# Heavy- and light-chain mutations in an antibody against ribosomal protein uS10

The target is the small ribosomal subunit protein uS10 from Verrucomicrobiota incertae sedis.

Target sequence: MENSNLSKLKNKIRIILRSYHYKNIIEAVNNIMSIAFKTGSVFKGPVPLPVIKKKFAVNRSPHSDKESMDIFEIRIYKRLLDIIQPSPSTVDELKKLNLSSGVDINIII

Starting antibody, heavy-chain and light-chain variable domains: VH: EVQLVQSGAEVKKPGESLNISCKASGYSFTLPLIAWVRQLPGKGLEWMGIIHLDDSTTRYSPSFQGQVTISADKSISTAYLQWRSLKASDSAVYYCARIEVPYAGLGLWGRGTLVTVSS VL: QSVLTQPPSVSGAPGQRVTISCAGSSSNIGAGFSVYWYQQLPGTAPKLLIYGNNRRPSGVPDRFSGSKSGTSASLAITGLQAEDEADYYCQSWDGSRKTYGVFGTGTKVTVL

The two are predicted to dock like this:
């Protein structure tokens, strides 16, 4: 299936990254940019997509009043990048990419 | 603080060799791609080439292929621009610049190295 | 080798809008590569002004805007100010061979 997608490869591959950790998403972008460069491609982006912020209120203690609640925020970082004029080796190297550190990757060919 | 520190100005004669340097320092999560850019006196910017510091993968603009050598020493995070035999037409300011991950563009620039080649 | 073509100069009075064109080809801008813009103040190193065709790094005023269409790109400066007097360069990638960077010819902006 992926080989037939390679034979229909257009002039870009789209990659969408999501992570709760800014540091980890920047590392992921760096790894993908390095793969593109090493395989003879360049990329469009990275485009920082809107950060998704979620806020939660939590009581500090069992006897706390309303004024002692803590506000916690979770941020979801997103990046969009396209690899321009990808080669079959670009796709092969992307398949080998292991993004462990809580980074979600979606590759659209 | 992230910086690109370029070697100092050079005064040379035609036929001499030259090696100028660009040392990258700062945060370790930056993309290790360093470009060299020439600016002839009173002229615009010219892309010479770009190198990946970790493995020395290098791409030259066609006009500069075979005219200069771009190299790196990853142990000291340094890129080099080298001539075997300088010409008077090589007199220029030479900038190094680094691809910045958030932008994928040359977001960090050295101050430039002035090279003067005259008899 | 490819080059991106810019007008040599443009000028405007304070408060006016100026635009700088950047003409490329099918092997660079037309191939879908991003366009970047750099500002070079007199006697200084260039500074990244626009990335990703139309995005601004932190600290760049919103009176600077970029666009891309077909094989060409454009930088607009609205509300022109004296400190905008500088040289401006577009930049992209060319993929006709191994991919390499390519600058525009440069445009001097003069504030009247």
């Amino acid at each position: 299936m992926e080989n037939s997608n390679l034979s229909k490869l257009k002039n870009k591959i789209r990659i969408i990254l999501r992570s709760y950790h800014y540091k980890n998403i920047i590392e992921a972008v760096n790894n993908i940019m390095s793969i593109a460069f090493k395989t003879g491609s360049v990329f469009k982006g990275p485009v920082p997509l809107p950060v998704i912020k979620k806020k939660f209120a939590v009581n500090r203690s069992p006897h706390s009043d309303k004024e002692s609640m803590d506000i916690f925020e979770i941020r979801i970082y997103k990046r969009l990048l396209d690899i321009i004029q990808p080669s079959p080796s670009t796709v092969d190297e992307l398949k080998k990419l292991n993004l462990s550190s809580g980074v979600d990757i979606n590759i659209i060919i | 603080e992230v910086q690109l520190v370029q070697s100092g100005a050079e005064v040379k004669k035609p036929g001499e060799s030259l090696n100028i340097s660009c040392k990258a320092s700062g945060y370790s999560f930056t993309l290790p791609l360093i470009a060299w850019v020439r600016q002839l006196p009173g002229k615009g910017l010219e892309w010479m080439g770009i190198i990946h510091l970790d493995d020395s993968t290098t791409r030259y603009s066609p006009s500069f292929q075979g005219q200069v050598t771009i190299s790196a020493d990853k142990s000291i995070s340094t890129a080099y621009l080298q001539w075997r035999s300088l010409k008077a037409s090589d007199s220029a300011v030479y900038y190094c610049a680094r691809i910045e991950v958030p932008y994928a563009g040359l977001g960090l620039w050295g101050r430039g190295t002035l090279v003067t080649v005259s008899s | 080798q490819s080059v991106l073509t810019q007008p040599p100069s443009v000028s405007g009075a304070p408060g006016q809008r100026v635009t700088i064109s950047c003409a490329g080809s099918s092997s660079n801008i037309g191939a879908g590569f991003s366009v970047y813009w750099y500002q070079q103040l007199p006697g200084t190193a260039p500074k990244l002004l626009i990335y990703g065709n139309n995005r601004r790094p932190s600290g760049v005023p919103d009176r600077f805007s970029g666009s891309k269409s077909g094989t060409s790109a454009s930088l607009a400066i609205t509300g022109l100010q004296a400190e905008d007097e500088a040289d401006y360069y577009c930049q992209s990638w060319d993929g006709s061979r191994k991919t390499y960077g390519v600058f525009g010819t440069g445009t001097k902006v003069t504030v009247l």

Every structure and binding outcome described here was computed by a model, not measured in an experiment.

## 1. Heavy-chain R to S at position 59, light-chain R to H at position 55

Numbering runs sequentially along each chain. The first incumbent was the starting antibody, for which the model found no dependable placement on the target, so the contacts of heavy-chain R59 (CDR-H2) and light-chain R55 (CDR-L2) were unknown. The double variant was expected to be a weaker binder, and the incumbent stayed. It had no dependable placement either, so contacts cannot explain the result or separate the two mutations.

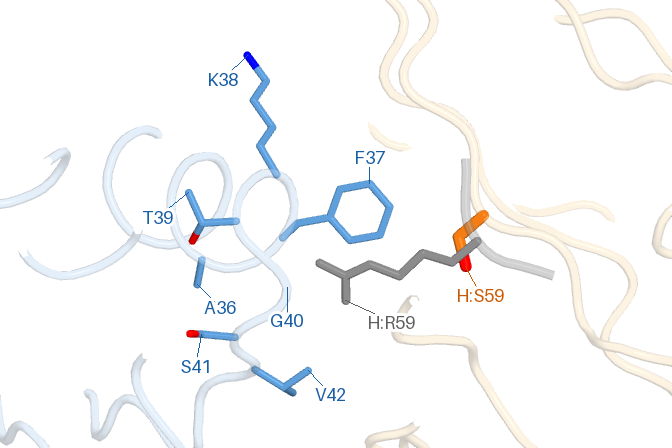
Heavy-chain R to S at position 59, old side chain gray and new one orange, with target residues including F37, G40 and S41 in blue. Each close-up shows one of several predicted models, with close polar atoms joined by dashes; the text goes by what most predictions agree on, which may be fewer bonds.

## 2. Light-chain Y to E at position 51

Light-chain Y51 is a framework residue, and its contacts were equally undefined in the incumbent. The mutation exchanged a large aromatic side chain for a negatively charged one. It was expected to hurt binding, and the starting antibody was kept. With no reliable pose before or after, the cause remains open.

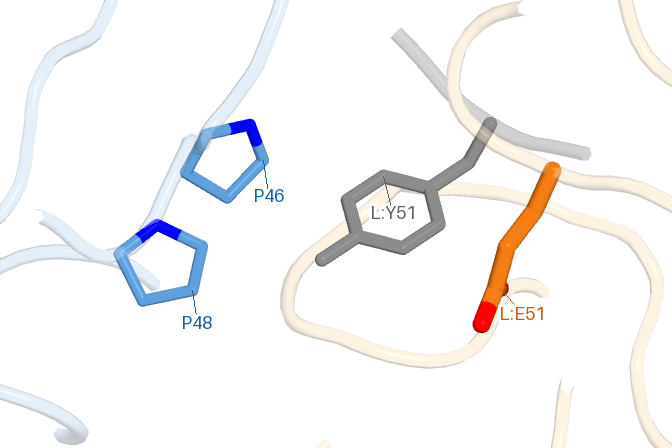
Light-chain Y to E at position 51, with target residues P46 and P48.

## 3. Heavy-chain R to N at position 59

This variant returned to heavy-chain R59, whose partners were still unresolved, and replaced it with a shorter, uncharged amide. Predicted affinity fell, so R59 remained. The model again offered no trustworthy contacts to account for the loss.

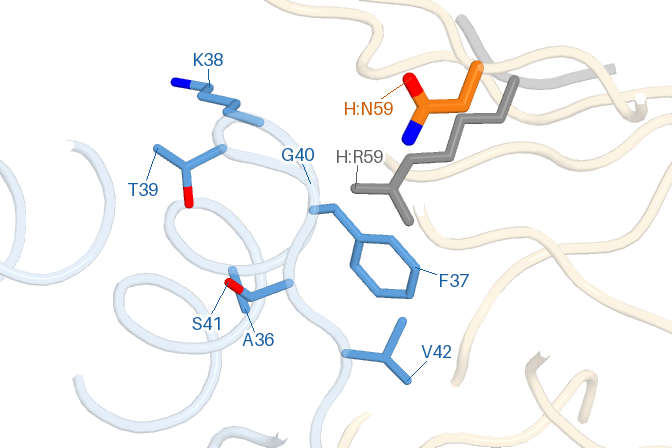
Heavy-chain R to N at position 59, with target residues including F37, G40 and S41.

## 4. Heavy-chain A to L at position 104, light-chain S to I at position 34

Both mutations enlarged a small side chain into a greasy one, at A104 in CDR-H3 and S34 in CDR-L1. Neither residue had defined contacts in the incumbent. The pair underperformed in silico and was dropped. No clear pose emerged, so the loss cannot be assigned to either position.

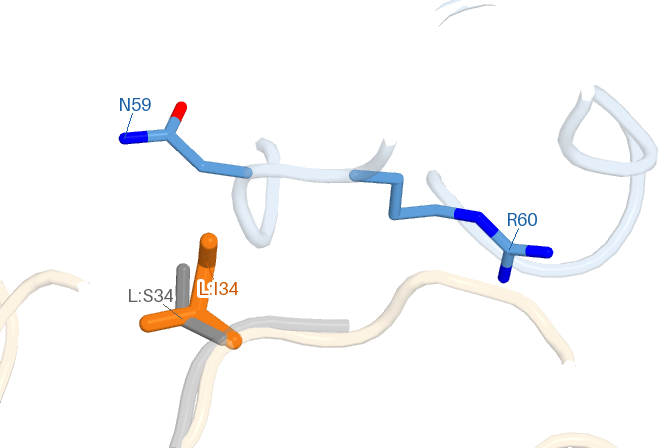
Light-chain S to I at position 34, the old binder laid onto the new pose, with target residues N59 and R60.

## 5. Heavy-chain T to S at position 30, light-chain S to D at position 34

Here a subtle change in CDR-H1, T30 to S, accompanied a new negative charge in CDR-L1. The old residues had no defined contacts. The variant was predicted to improve binding by a large margin and became the incumbent. The model now settled on a pose in which light-chain D34 lay against target K44, while heavy-chain S30 had no lasting contact. Opposite charges probably favored D34, though the two mutations were not tested apart.

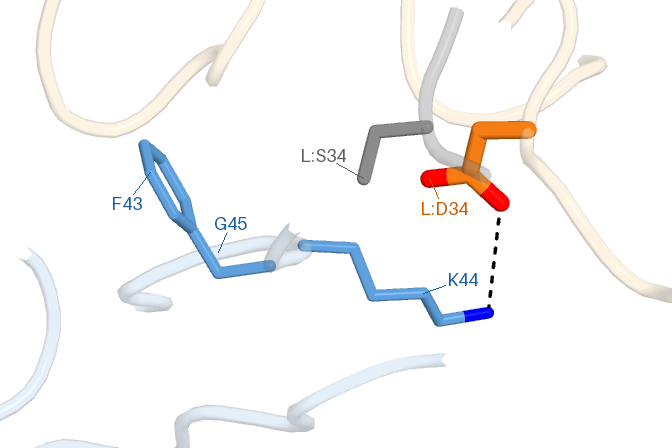
Light-chain S to D at position 34, with target residues F43, K44 and G45.

## 6. Heavy-chain R to D at position 59

With a defined pose, heavy-chain R59 could be seen packing against target F37 and G40, its side chain hydrogen-bonded to the backbone of S41. Replacing it with D was expected to hurt binding badly, and the incumbent held. The variant lost its dependable pose. D is shorter than R and carries the opposite charge, so it probably could not replace those contacts.

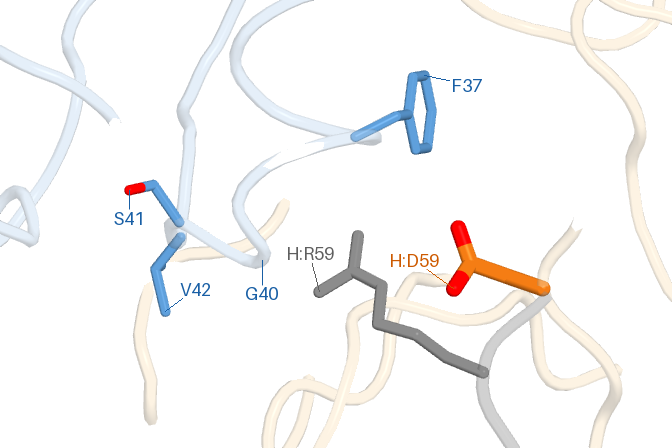
Heavy-chain R to D at position 59, with target residues F37, G40, S41 and V42.

## 7. Heavy-chain I to L at position 99, light-chain D to N at position 34

Heavy-chain I99, in CDR-H3, made only slight contact with target F43, while light-chain D34 rested against K44. The first mutation kept a greasy side chain of similar size; the second removed a charge. Together they were expected to make a much weaker binder, and neither was carried forward. The confident pose disappeared. Losing the negative charge near K44 is a plausible reason, but the pairing leaves it unproven.

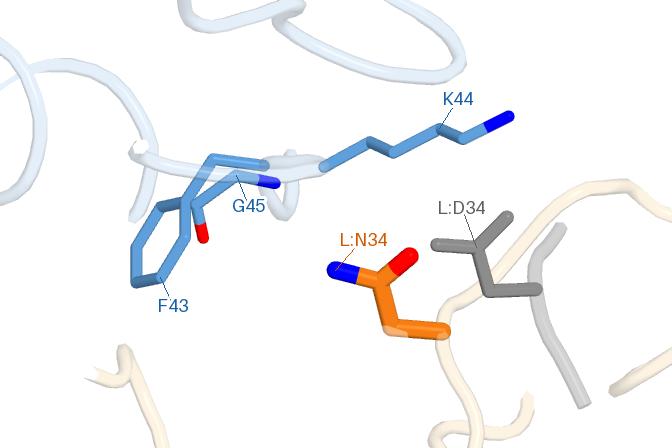
Light-chain D to N at position 34, with target residues F43, K44 and G45.

## 8. Light-chain D to Y at position 34

This variant changed light-chain D34 alone, replacing the acid beside K44 with a bulky aromatic residue. Predicted affinity fell sharply, and D34 stayed. No reliable pose remained. Y is larger and lacks the negative charge that suits a lysine, which probably counted against it.

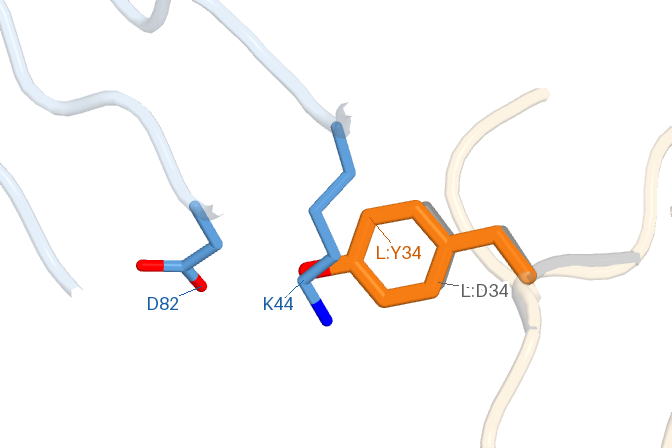
Light-chain D to Y at position 34, the variant laid onto the earlier design's pose, with target residues K44 and D82.

## 9. Heavy-chain H to F at position 52

Heavy-chain H52, in CDR-H2, packed against target S34 and F37 and hydrogen-bonded to S34. The F variant outperformed the incumbent in silico and replaced it. F52 gave up the hydrogen bond but covered S34, F37 and K38. Nearby, heavy-chain L31 gained contact with F37 and D54 formed a salt bridge with K38; T57 moved from F37 to K38, and R59 no longer packed on F37. A greasy aromatic ring probably suits the surface around F37 better than H.

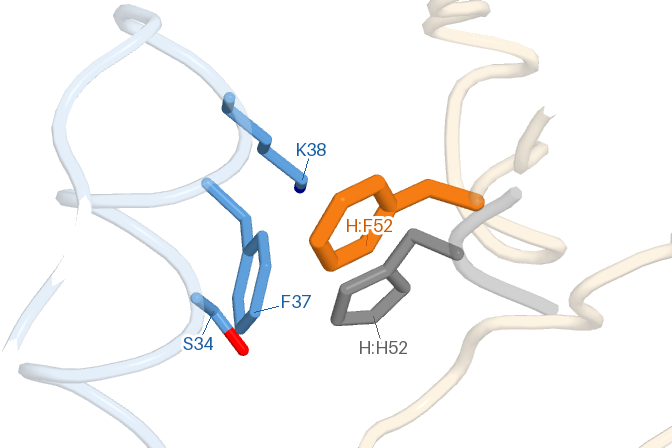
Heavy-chain H to F at position 52, with target residues S34, F37 and K38.

## 10. Light-chain S to R at position 26

Light-chain S26, in CDR-L1, only grazed target M1. Exchanging it for a long, positively charged R left predicted affinity essentially unchanged, and the incumbent was retained. R26 found no lasting partner on the target, consistent with a position at the margin of the interface.

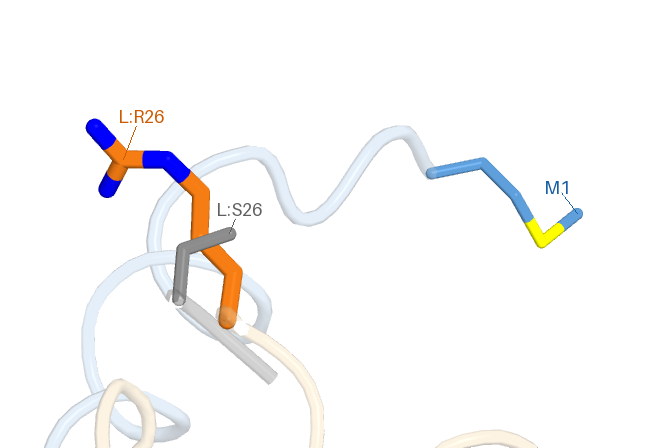
Light-chain S to R at position 26, with target residue M1.

## 11. Heavy-chain L to H at position 31, light-chain F to D at position 33

Heavy-chain L31 (CDR-H1) packed against target N30, M33 and F37, while light-chain F33 (CDR-L1) covered V42 and I84. The variant swapped both greasy side chains for polar ones. It was predicted to impair binding and was set aside. H31 touched only S34, and D33 kept V42 but lost I84. Contacts from heavy-chain D55 to K38, light-chain R55 to P48 and light-chain W93 to V42 also vanished. Polar groups probably fit these greasy patches poorly, but the shares of the two mutations are unknown.

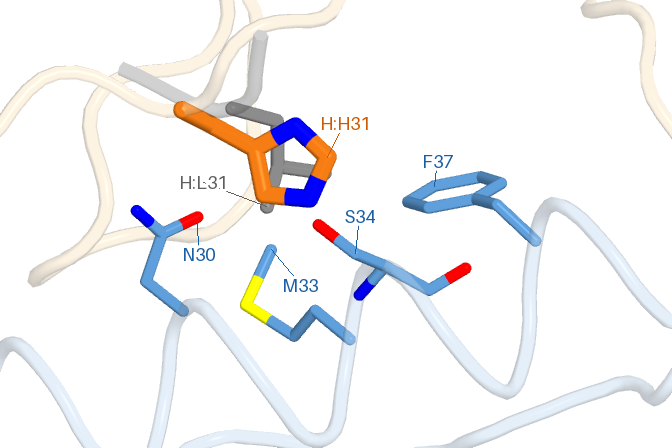
Heavy-chain L to H at position 31, with target residues N30, M33, S34 and F37.

## 12. Heavy-chain F to I at position 29, light-chain D to S at position 34

Heavy-chain F29, in CDR-H1, packed on target Y22, K23 and I26. Light-chain D34 lay against K44, with its side chain hydrogen-bonded to the backbone of G45. The double variant was expected to be a far weaker binder, so both original residues remained. I29 kept only K23, and S34 made just slight contact with K44 and G45. The smaller I and the uncharged S both gave up contact, and either could have contributed.

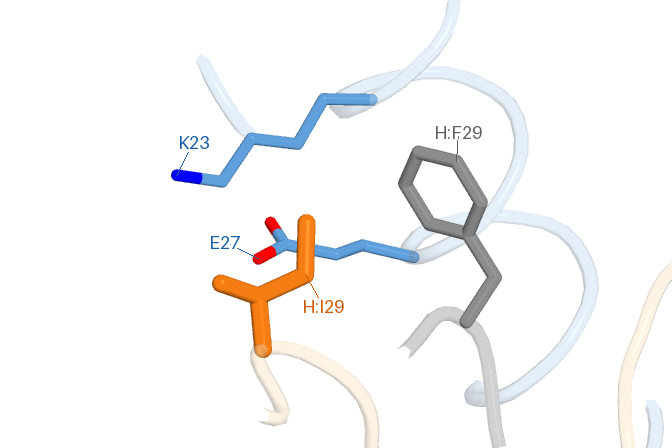
Heavy-chain F to I at position 29, the old binder laid onto the new pose, with target residues K23 and E27.

## 13. Heavy-chain D to F at position 54

Heavy-chain D54, in CDR-H2, formed a salt bridge with target K38. Changing it to F severely underperformed in silico, and the incumbent stood. The variant had no dependable pose. F cannot form a salt bridge, so the loss of charge pairing with K38 is the likeliest reason.

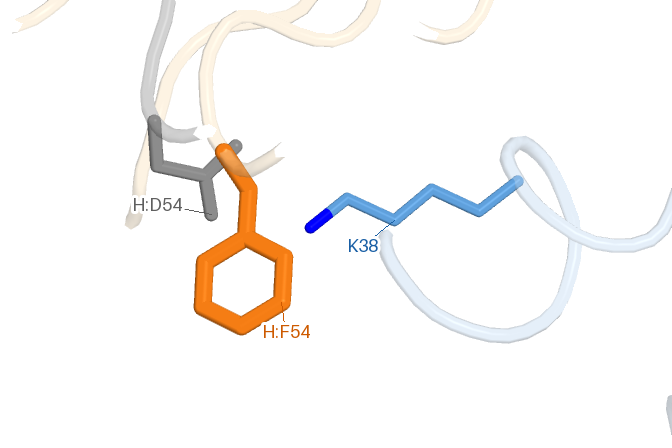
Heavy-chain D to F at position 54, the variant laid onto the earlier design's pose, with target residue K38.

## 14. Heavy-chain F to N at position 52

Heavy-chain F52 now covered target S34, F37 and K38. Its replacement by the smaller, polar N was expected to hurt binding strongly, and F52 was kept. N52 touched only F37. Heavy-chain T57 and R59 gained contacts with F37, but L31 lost its contact there, and D54 and D55 lost theirs with K38. A small polar side chain probably cannot supply the greasy cover that F gave.

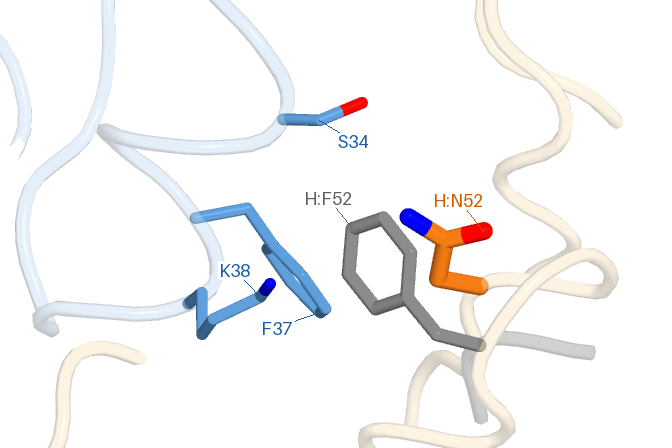
Heavy-chain F to N at position 52, with target residues S34, F37 and K38.

## 15. Light-chain S to I at position 96

Light-chain S96, in CDR-L3, had no lasting contact with the target. The I variant was predicted to improve binding and became the new incumbent. I96 packed against target L6 and L9, and light-chain F33 gained F43. Against that, contacts from heavy-chain D55 to K38, heavy-chain A104 to F43 and light-chain T99 to G40 were lost. Greasy I meeting greasy leucines is a reasonable explanation.

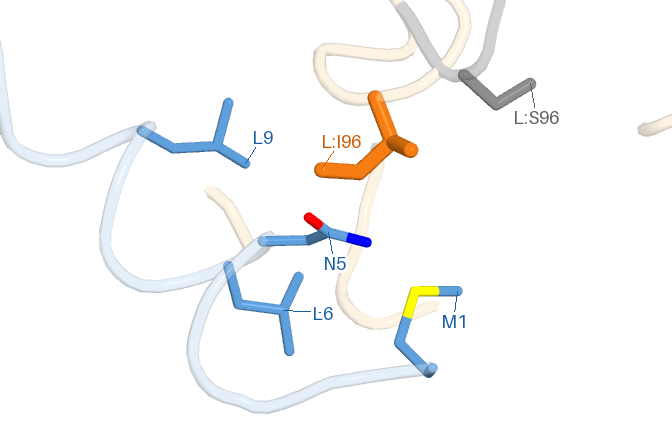
Light-chain S to I at position 96, with target residues M1, N5, L6 and L9.

## 16. Heavy-chain I to L at position 50, heavy-chain Y to N at position 103

Heavy-chain I50, in CDR-H2, packed on target F37, whereas Y103, in CDR-H3, had no lasting contact. The pair was expected to help, and both mutations were carried forward. L50 still packed on F37, and N103 brushed P46. Elsewhere in the heavy-chain, D55 regained K38, R59 hydrogen-bonded through its side chain to the F37 backbone, and P102 reached I26. These gains fit the prediction, but do not show which mutation mattered.

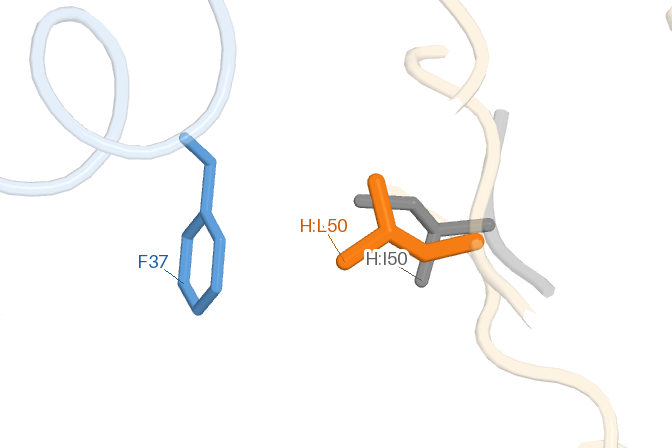
Heavy-chain I to L at position 50, with target residue F37.

## 17. Heavy-chain L to E at position 31, heavy-chain F to L at position 52

Heavy-chain L31 packed on target N30, M33 and F37, and F52 on S34, F37 and K38. The variant placed a charge at the first position and a greasy but non-aromatic side chain at the second. Predicted affinity dropped steeply, and the incumbent survived. E31 only grazed N30, while L52 kept all three of F52's partners. Heavy-chain D55 lost its salt bridge with K38. Charged E probably suits the greasy surface near M33 and F37 poorly, though the paired L52 may also have contributed.

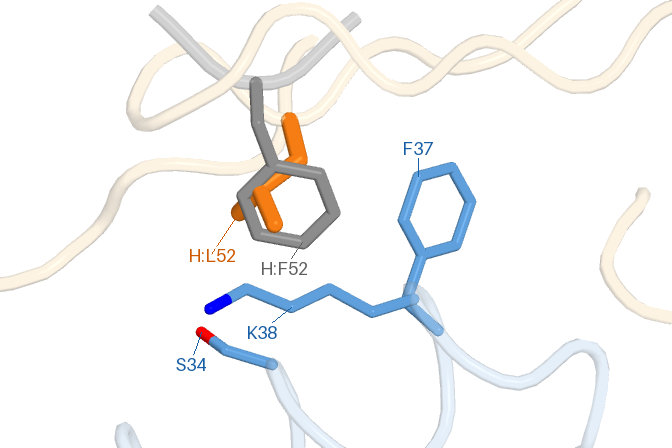
Heavy-chain F to L at position 52, with target residues S34, F37 and K38.

## The final design

The best design was the variant from section 16, predicted to bind far better than the starting antibody. It carries S30, L50, F52 and N103 in the heavy-chain, and D34 and I96 in the light-chain.

Final antibody, heavy-chain and light-chain variable domains: VH: EVQLVQSGAEVKKPGESLNISCKASGYSFSLPLIAWVRQLPGKGLEWMGLIFLDDSTTRYSPSFQGQVTISADKSISTAYLQWRSLKASDSAVYYCARIEVPNAGLGLWGRGTLVTVSS VL: QSVLTQPPSVSGAPGQRVTISCAGSSSNIGAGFDVYWYQQLPGTAPKLLIYGNNRRPSGVPDRFSGSKSGTSASLAITGLQAEDEADYYCQSWDGIRKTYGVFGTGTKVTVL

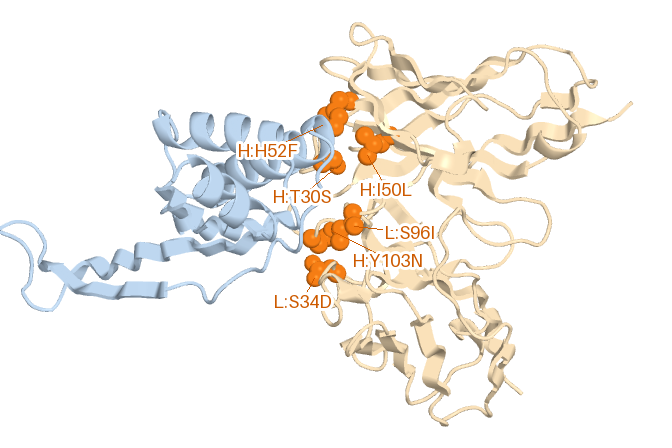
The whole final complex, target pale blue and binder pale orange, with side chains that differ from the start as orange spheres.

## What this target wants from a binder

The predictions favor a greasy heavy-chain surface around target F37. Position 52 has the clearest evidence: F was favored over H and N in single changes, while L failed only alongside another mutation. L31, L50 and I99 also pack on F37. At position 31, both H and E accompanied losses, though never alone.

Beside that patch, K38 favors acids. Heavy-chain D54 and D55 both form salt bridges with it in the final model, and replacing D54 with F was predicted to be very damaging. Heavy-chain R59 is also worth keeping: its side chain hydrogen-bonds to the backbone of F37 and K38, and S, N and D all fared worse, S in a paired test.

On the light-chain, D is the favored residue at position 34, near K44 and G45. Y failed there alone; I, N and S failed in pairs. F33 covers V42, F43 and I84, and a greasy side chain seems the safer choice. I96 was predicted to help, but its partner is less certain, since it packs on Q85 in the final model rather than on L6 and L9. Position 26 appears to matter little.

The predictions therefore advise against polar replacements in the greasy patch around F37, and against losing the acids that face K38 and K44.